# Shaping a minibinder for the Kin17 WH-like domain

The surface this binder covers lies on the WH-like domain of the eukaryotic DNA/RNA-binding protein Kin17. It combines short helices with stretches of loop, and mixes aromatic, aliphatic and polar side chains. Nothing here is measured: the structures are computed, and every judgment about binding is inferred from them.

Target sequence: MGKDDFLTPKAIANRIKAKGLQKLRWYCQMCEKQCRDENGFKCHCSSESHQRQMILFADSPDKFINSYSTDFKKDFLNLLSRRFGTRRVGANTVYQEYISDRNHLHMNATIWNTLTDFVKYLGKEGICEVEETEKGWFIKWIDRRPETLARQEAFLKRERSERDEEEREQRQIQEQIERAKSQHNYTETVSY

Starting binder, 63 residues: MNPLSFPPTIIYPDGDIEKARKIIKRYYKEAFEYVKKNYSDEKRKKWEKFLKRQKKKDLLNIR

A model of the two together, with the target as the first chain:
Amino acid sequence: MGKDDFLTPKAIANRIKAKGLQKLRWYCQMCEKQCRDENGFKCHCSSESHQRQMILFADSPDKFINSYSTDFKKDFLNLLSRRFGTRRVGANTVYQEYISDRNHLHMNATIWNTLTDFVKYLGKEGICEVEETEKGWFIKWIDRRPETLARQEAFLKRERSERDEEEREQRQIQEQIERAKSQHNYTETVSY
Amino acid sequence: MNPLSFPPTIIYPDGDIEKARKIIKRYYKEAFEYVKKNYSDEKRKKWEKFLKRQKKKDLLNIR
Repeated sequence: MGKDDFLTPKAIANRIKAKGLQKLRWYCQMCEKQCRDENGFKCHCSSESHQRQMILFADSPDKFINSYSTDFKKDFLNLLSRRFGTRRVGANTVYQEYISDRNHLHMNATIWNTLTDFVKYLGKEGICEVEETEKGWFIKWIDRRPETLARQEAFLKRERSERDEEEREQRQIQEQIERAKSQHNYTETVSY
Repeated sequence: MNPLSFPPTIIYPDGDIEKARKIIKRYYKEAFEYVKKNYSDEKRKKWEKFLKRQKKKDLLNIR
């Protein structure tokens, strides 16, 4: 309240909490349920709706994690491609926008431990060009969609066609020059 | 009471890292106990491997 409270252990702890190293959220990804606190989460875990979902999960937990990982990757890349295209952008910038959608798939449900791990995966798989800088990781989406590749092929075909036509024209000009030389030489020889 | 859930994402409104760590450790202790008590040997081993991985991930995410 006064200035002196700013430096008390309680005030310092509150500022650290507000700026946070990490926030914890009582959320069940499987049921897509946001719980208010630990007691709410425990009640949810005991609910019939949650237990029904857990029956499916219990047989093959890794299968569900792989499915969530696939969906996270898809959603992240859809955002990246739509908002930033093939431009180079900070990975955290994209991620902050991704998590602003309150229906986003939580990364903790995926196989990746951190955003850095996911970014490295994207680079290793050739999905993005990735670069670690002093300011963090930057990514650039590599567009391999068929329509993009088709446009690139058509452009290259056109350039090749134009080059071939230039070469054909130069050949015609050279042939006309050679023909003129032959006719000139013949005429000089014949004349008299 | 069945404490098992897909790993929770816990947003810690007070920013108290040590409280968050205690909560995560308590949750996984209860989950390991449930699995040990209620699942067959094959299913139990699969779940213990999964819970160990998720505990590590959750503890890393509060740092």

Each step makes one or more swaps in the parent, the best design so far, and is compared with it. Residues belong to the binder unless marked as the target's.

## Step 1: p.Pro8Phe, p.Ile10Tyr, p.Lys19Glu

The predicted interaction benefits greatly from these swaps. The starting design has no reliable placement on the target, so there are no old contacts to compare. Now loop residues Phe8 and Tyr10 form backbone hydrogen bonds with target Gln29 and Tyr27, respectively. Phe8 nestles against target Phe57, Tyr68 and Ala109, Tyr10 against target His106, and Glu19, in the first helix, against target Leu24.

Replacing proline frees a backbone NH and here adds an aromatic ring, which plausibly helps, though no swap can be credited alone. This design becomes the parent.

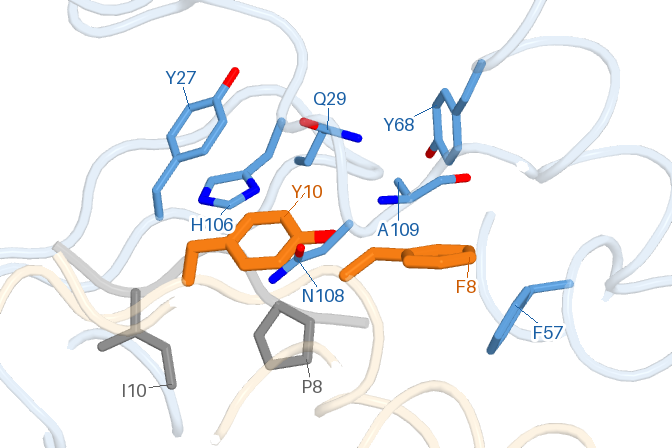
The p.Pro8Phe and p.Ile10Tyr swaps near target Tyr27, Gln29, Phe57 and His106, with the old binder overlaid on the new pose, old side chains gray, new ones orange and target residues blue. Each close-up shows one of several predicted models, with close polar atoms joined by dashes; a bond that most other predictions lack is treated as absent in the text.

## Step 2: p.Ser5Asp

For p.Ser5Asp, the computed verdict is a loss. Ser5, in the N-terminal loop, touches target Cys45 and His50 and hydrogen-bonds to the histidine. Aspartate keeps the bond but no longer rests against His50, and binder Tyr27 leaves target Phe41. A small, neutral side chain may fit better here.

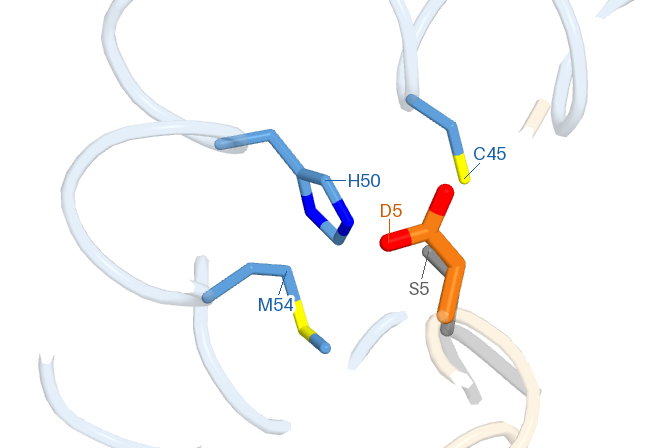
The p.Ser5Asp swap beside target Cys45, His50 and Met54.

## Step 3: p.Ile11Met, p.Arg63Asp

If tested, this pair is expected to come out behind the parent. In the loop, Ile11 lies against target Leu24 and Trp26, whereas methionine meets Arg25 and Trp26. The terminal residue 63 gives up a faint touch on target Ile99. Tyr12 also loses its backbone bond to target Arg25, and Phe8 leaves target Tyr68 and Ala109, suggesting a loosened loop.

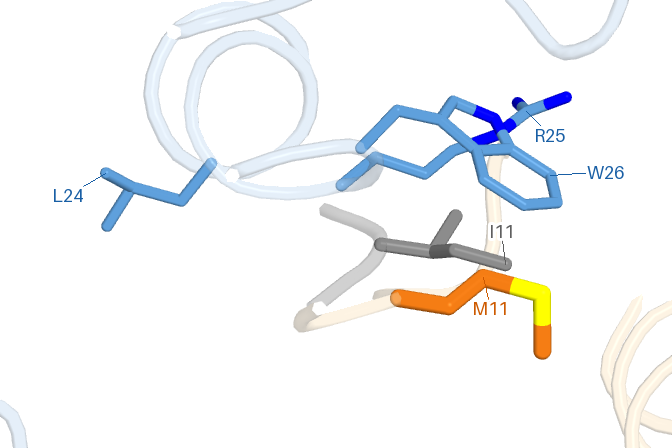
The p.Ile11Met swap with target Leu24, Arg25 and Trp26.

## Step 4: p.Pro13Val

With p.Pro13Val, predicted binding is diminished. Pro13 only grazes target Leu24, and valine makes fuller contact, so the contacts do not explain the loss. Proline's rigidity may help shape the loop.

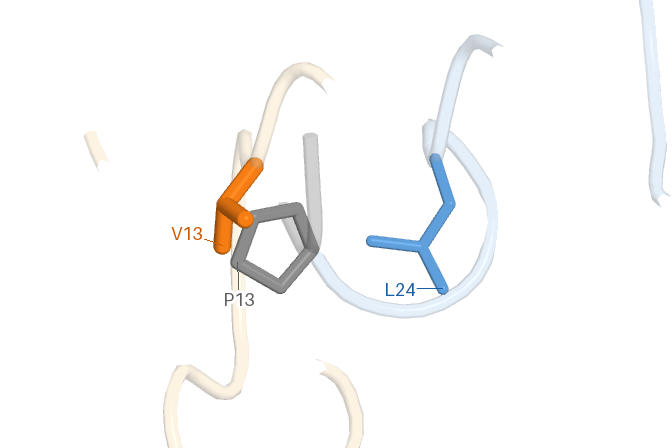
The p.Pro13Val swap next to target Leu24.

## Step 5: p.Pro7Ile, p.Ile11Leu

Taken together, these loop swaps appear to favor binding in the prediction. Ile7 covers target Phe57 as proline does, while Leu11 keeps target Trp26 and releases Leu24. Arg53, in the second helix, gains a hydrogen bond to the backbone of target Ile111. Both new side chains suit aromatic neighbors, but their contributions cannot be separated. This becomes the parent.

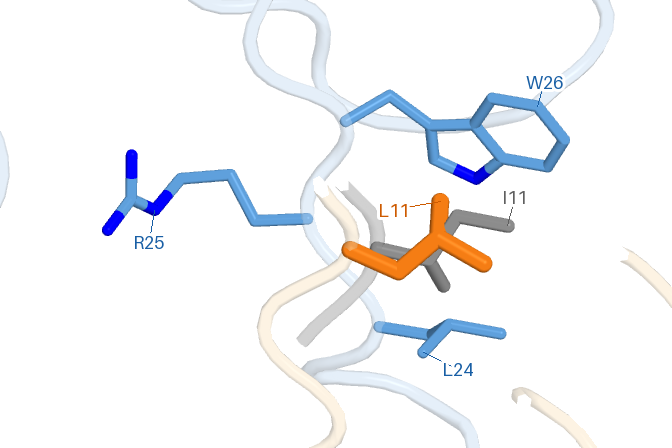
The p.Ile11Leu swap with target Leu24, Arg25 and Trp26.

## Step 6: p.Phe8Lys, p.Leu11Phe, p.Asp58Ala

The modelled interaction suffers badly from this trio, and the binder can no longer be placed with confidence. In the parent, Phe8 sits among target Phe57, Ile65, Tyr68 and Ala109, Leu11 touches target Trp26, and Asp58, in the second helix, hydrogen-bonds to target Asn108. A charged lysine in Phe8's hydrophobic niche is a likely culprit, though any of the swaps could contribute.

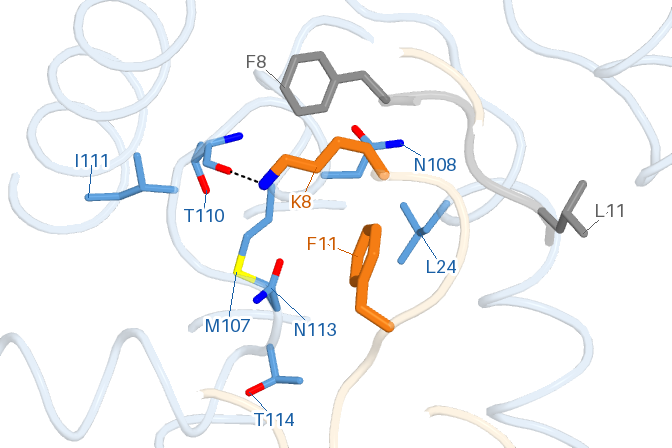
The p.Phe8Lys and p.Leu11Phe swaps, drawn with target residues including Leu24, Met107, Asn108 and Ile111.

## Step 7: p.Tyr10Leu

The prediction for p.Tyr10Leu is a loss. Tyr10 contacts target Gln29, His106 and Asn108 and hydrogen-bonds to the backbone of target Ala109. Leucine keeps the backbone pairing with target Tyr27 and touches that residue and His106, but the other contacts vanish. Tyrosine's reach and hydroxyl seem suited to this partly polar site.

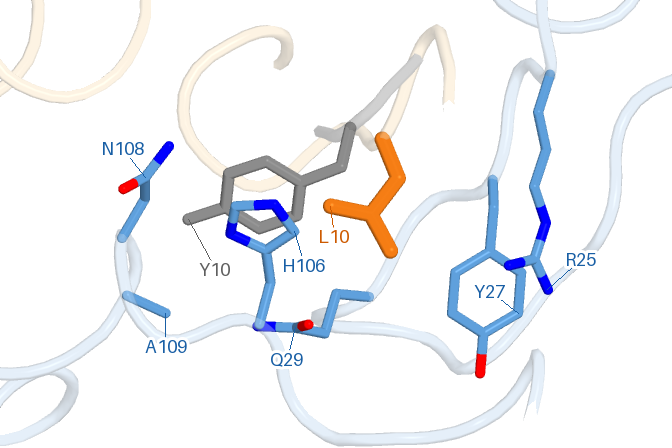
The p.Tyr10Leu swap among target Tyr27, Gln29, His106, Asn108 and Ala109.

## Step 8: p.Leu11Glu

A design carrying p.Leu11Glu is expected to finish far behind the parent. Glutamate still touches target Trp26, but the binder shifts. Tyr10 and Tyr12 lose their backbone bonds to the target, and Phe6 leaves target Trp26. A new salt bridge from Arg53 to target Asp62 does not compensate. A charge against the tryptophan probably unsettles the whole loop.

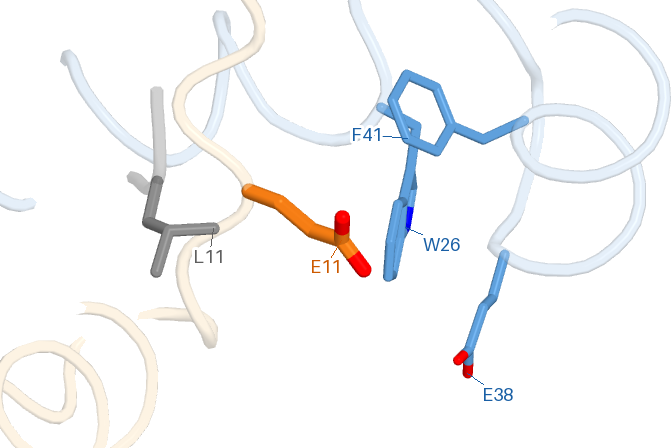
The p.Leu11Glu swap with target Trp26, Glu38 and Phe41, the old binder overlaid on the new pose.

## Step 9: p.Tyr27Asn, p.Arg53Gln, p.Asp58Val

These helix swaps sharply diminish computed binding. Binder Tyr27 leans on target Trp26, Glu38 and Phe41 and hydrogen-bonds to Glu38, whereas asparagine just brushes Trp26. Gln53 loses arginine's bonds to the backbone of target Thr110 and Ile111. Val58 touches target Asn108 but cannot keep aspartate's hydrogen bond. Each swap removes something, so the blame cannot be apportioned.

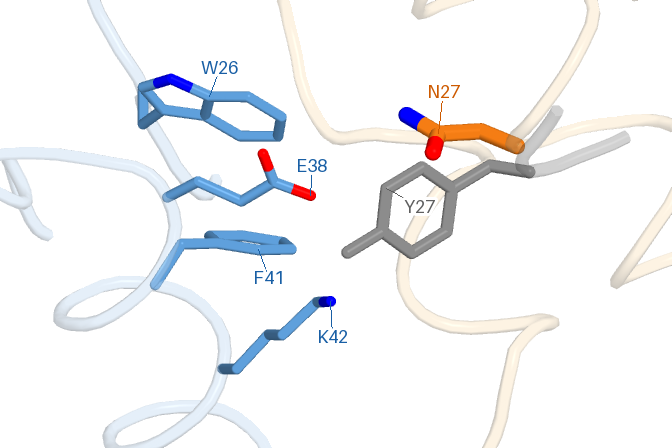
The p.Tyr27Asn swap facing target Trp26, Glu38, Phe41 and Lys42.

## Step 10: p.Tyr10Lys, p.Arg53Glu

As a pair, these swaps appear to disfavor modelled binding. Lys10 trades tyrosine's bond to target Ala109 for bonds to the backbone of target Arg102 and His104, and brings its positive charge near target Arg25. Glu53 lets go of target Thr110 and Ile111. Repulsion and the lost arginine bonds may both matter.

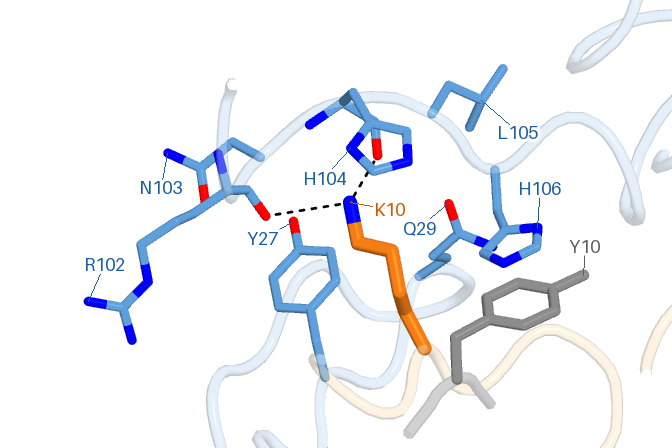
The p.Tyr10Lys swap near target Tyr27, Arg102, His104 and His106.

## Step 11: p.Tyr39Phe

The predicted interaction benefits from p.Tyr39Phe. Tyr39, in the loop between the helices, skims target Ala58, while phenylalanine has no lasting contact with the target. The contacts therefore do not explain the gain, which may arise within the binder. This becomes the parent.

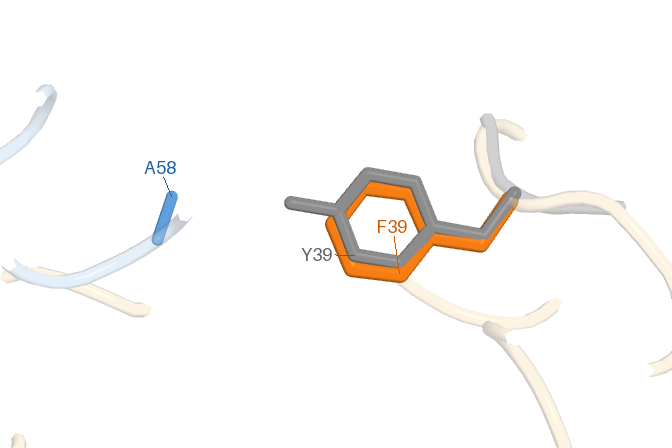
The p.Tyr39Phe swap and target Ala58.

## Step 12: p.Leu4Glu

For p.Leu4Glu, the computed verdict is a large loss. Leu4, near the N-terminus, only lightly touches target Met54 and Phe57, and glutamate keeps just the former. Elsewhere, Phe6, Phe8 and Trp47 leave target Trp26, Ile65 and Ala58, respectively. A charge at the rim of this hydrophobic patch may disturb its packing.

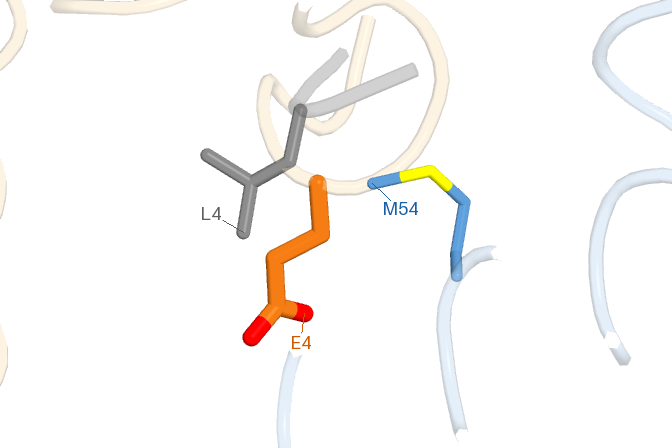
The p.Leu4Glu swap beside target Met54.

## Step 13: p.Ile7Leu, p.Asp16Tyr, p.Arg63Leu

This combination is expected to trail the parent by a wide margin, and it yields no trustworthy pose. All the swaps lie in loops. In the parent, Ile7 rests on target Phe57, Asp16 makes no persistent target contact, and Arg63 grazes target His106. These modest contacts do not reveal which swap is responsible.

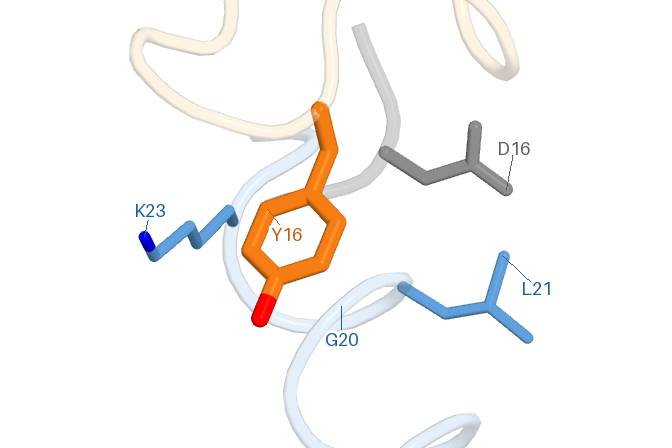
The p.Asp16Tyr swap with target Gly20, Leu21 and Lys23.

## Step 14: p.Phe6Tyr

Predicted binding is greatly diminished by p.Phe6Tyr. In the loop, Phe6 contacts both target Trp26 and Phe41, but tyrosine keeps only Phe41. Binder Tyr27 also stops leaning on target Glu38 and Phe41. This aromatic cluster seems to accommodate even an added hydroxyl poorly.

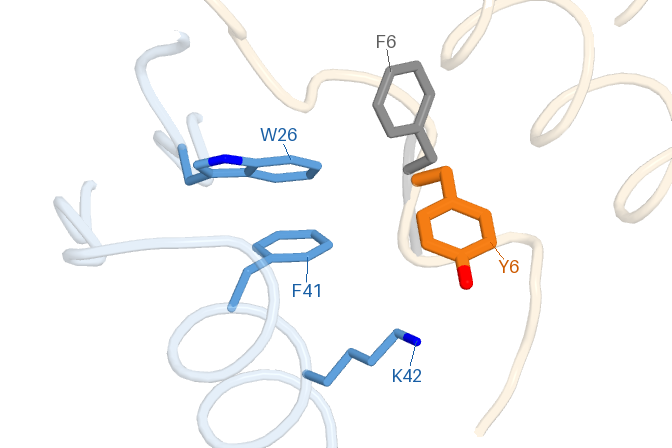
The p.Phe6Tyr swap among target Trp26, Phe41 and Lys42.

## Step 15: p.Arg26Ile

Taken on its own, p.Arg26Ile appears about neutral for computed binding. Arg26, in the first helix, forms a salt bridge with target Glu38, and isoleucine makes no regular target contact. The bridge may be worth little because water competes for its charges. The parent keeps arginine.

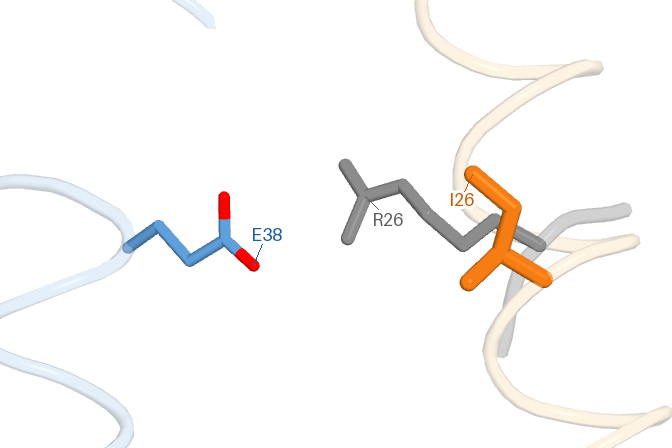
The p.Arg26Ile swap opposite target Glu38.

## Step 16: p.Glu19Arg, p.Asn61Asp, p.Arg63Lys

The modelled interaction suffers with these swaps. Residue 19 touches target Leu24 either way, and Lys63 drops arginine's slight contact with target His106. In the C-terminal tail, Asn61 hydrogen-bonds to target Asn108 and the backbone of Asn113, whereas aspartate, whose side chain lacks a donor, merely touches Asn108. Tyr10 also loses its bond to target Ala109. The weakened polar network plausibly outweighs a new salt bridge from Asp14 to target Arg25.

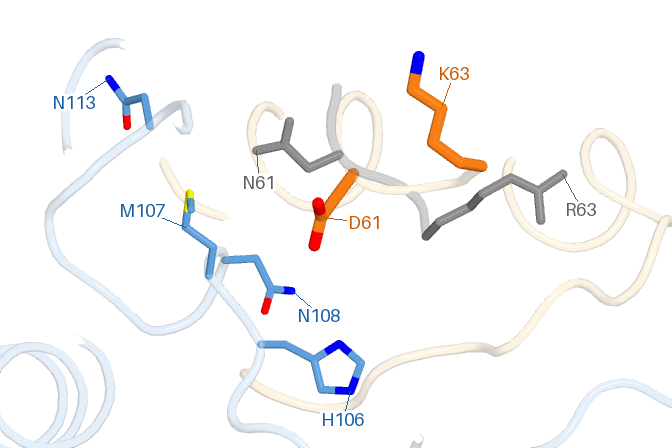
The p.Asn61Asp and p.Arg63Lys swaps near target His106, Asn108 and Asn113.

## Step 17: p.Phe6Arg, p.Tyr27Phe

The prediction for this pair is a large loss. Arg6 keeps target Phe41 but loses Trp26, as tyrosine does in step 14. Phe27 cannot make tyrosine's hydrogen bond to target Glu38 and drops out of the interface. Both swaps probably weaken the same aromatic cluster.

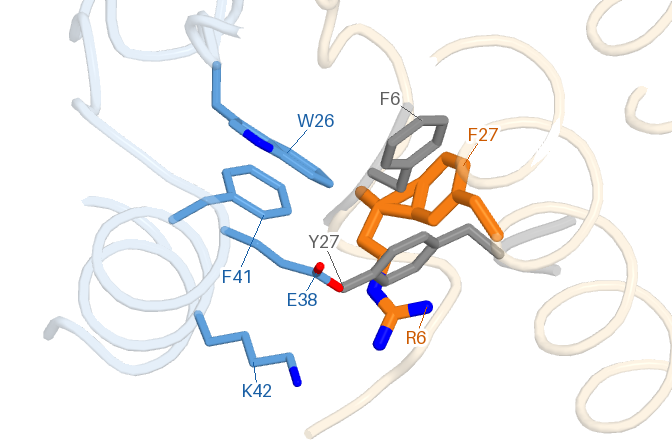
The p.Phe6Arg and p.Tyr27Phe swaps with target Trp26, Glu38, Phe41 and Lys42.

## What this target wants

The best design is the parent from step 11, carrying p.Pro7Ile, p.Pro8Phe, p.Ile10Tyr, p.Ile11Leu, p.Lys19Glu and p.Tyr39Phe. It has a confident modelled interface and is predicted to bind far better than the start.

Final binder: MNPLSFIFTYLYPDGDIEEARKIIKRYYKEAFEYVKKNFSDEKRKKWEKFLKRQKKKDLLNIR

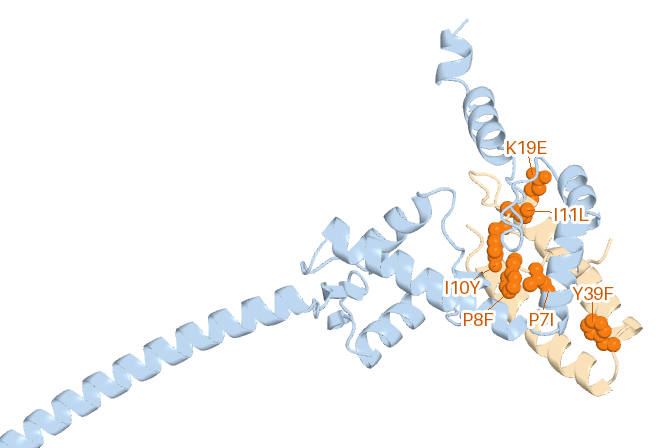
The final complex, with the target pale blue, the binder pale orange and side chains that differ from the start as orange spheres.

The predictions favor an extended loop that pairs its backbone with target Arg25, Tyr27 and Gln29. Along it, they favor Phe6 and Leu11 against target Trp26, Ile7 and Phe8 against target Phe57, and Tyr10 reaching target Ala109 with its hydroxyl. Hydrophobic Leu4, small Ser5 and rigid Pro13 each beat the alternative tried, and Phe39 helps without steady contact.

Binder Tyr27 joins the aromatic cluster while bonding to target Glu38. Trp47 and Phe50, never varied, cover target Phe57 and Pro61. Polar Arg53, Lys57, Asp58 and Asn61 hydrogen-bond to the target stretch from Asn108 to Asn113. The evidence for positions 7, 8, 27, 53, 58 and 61 comes only from combined swaps, and Lys57 is untested.

The predictions argue against acidic side chains at positions 4, 5 and 11, a hydroxyl at 6 and, less directly, positive charges at 6, 8 and 10. New salt bridges do not rescue designs that lose packing and hydrogen bonds elsewhere.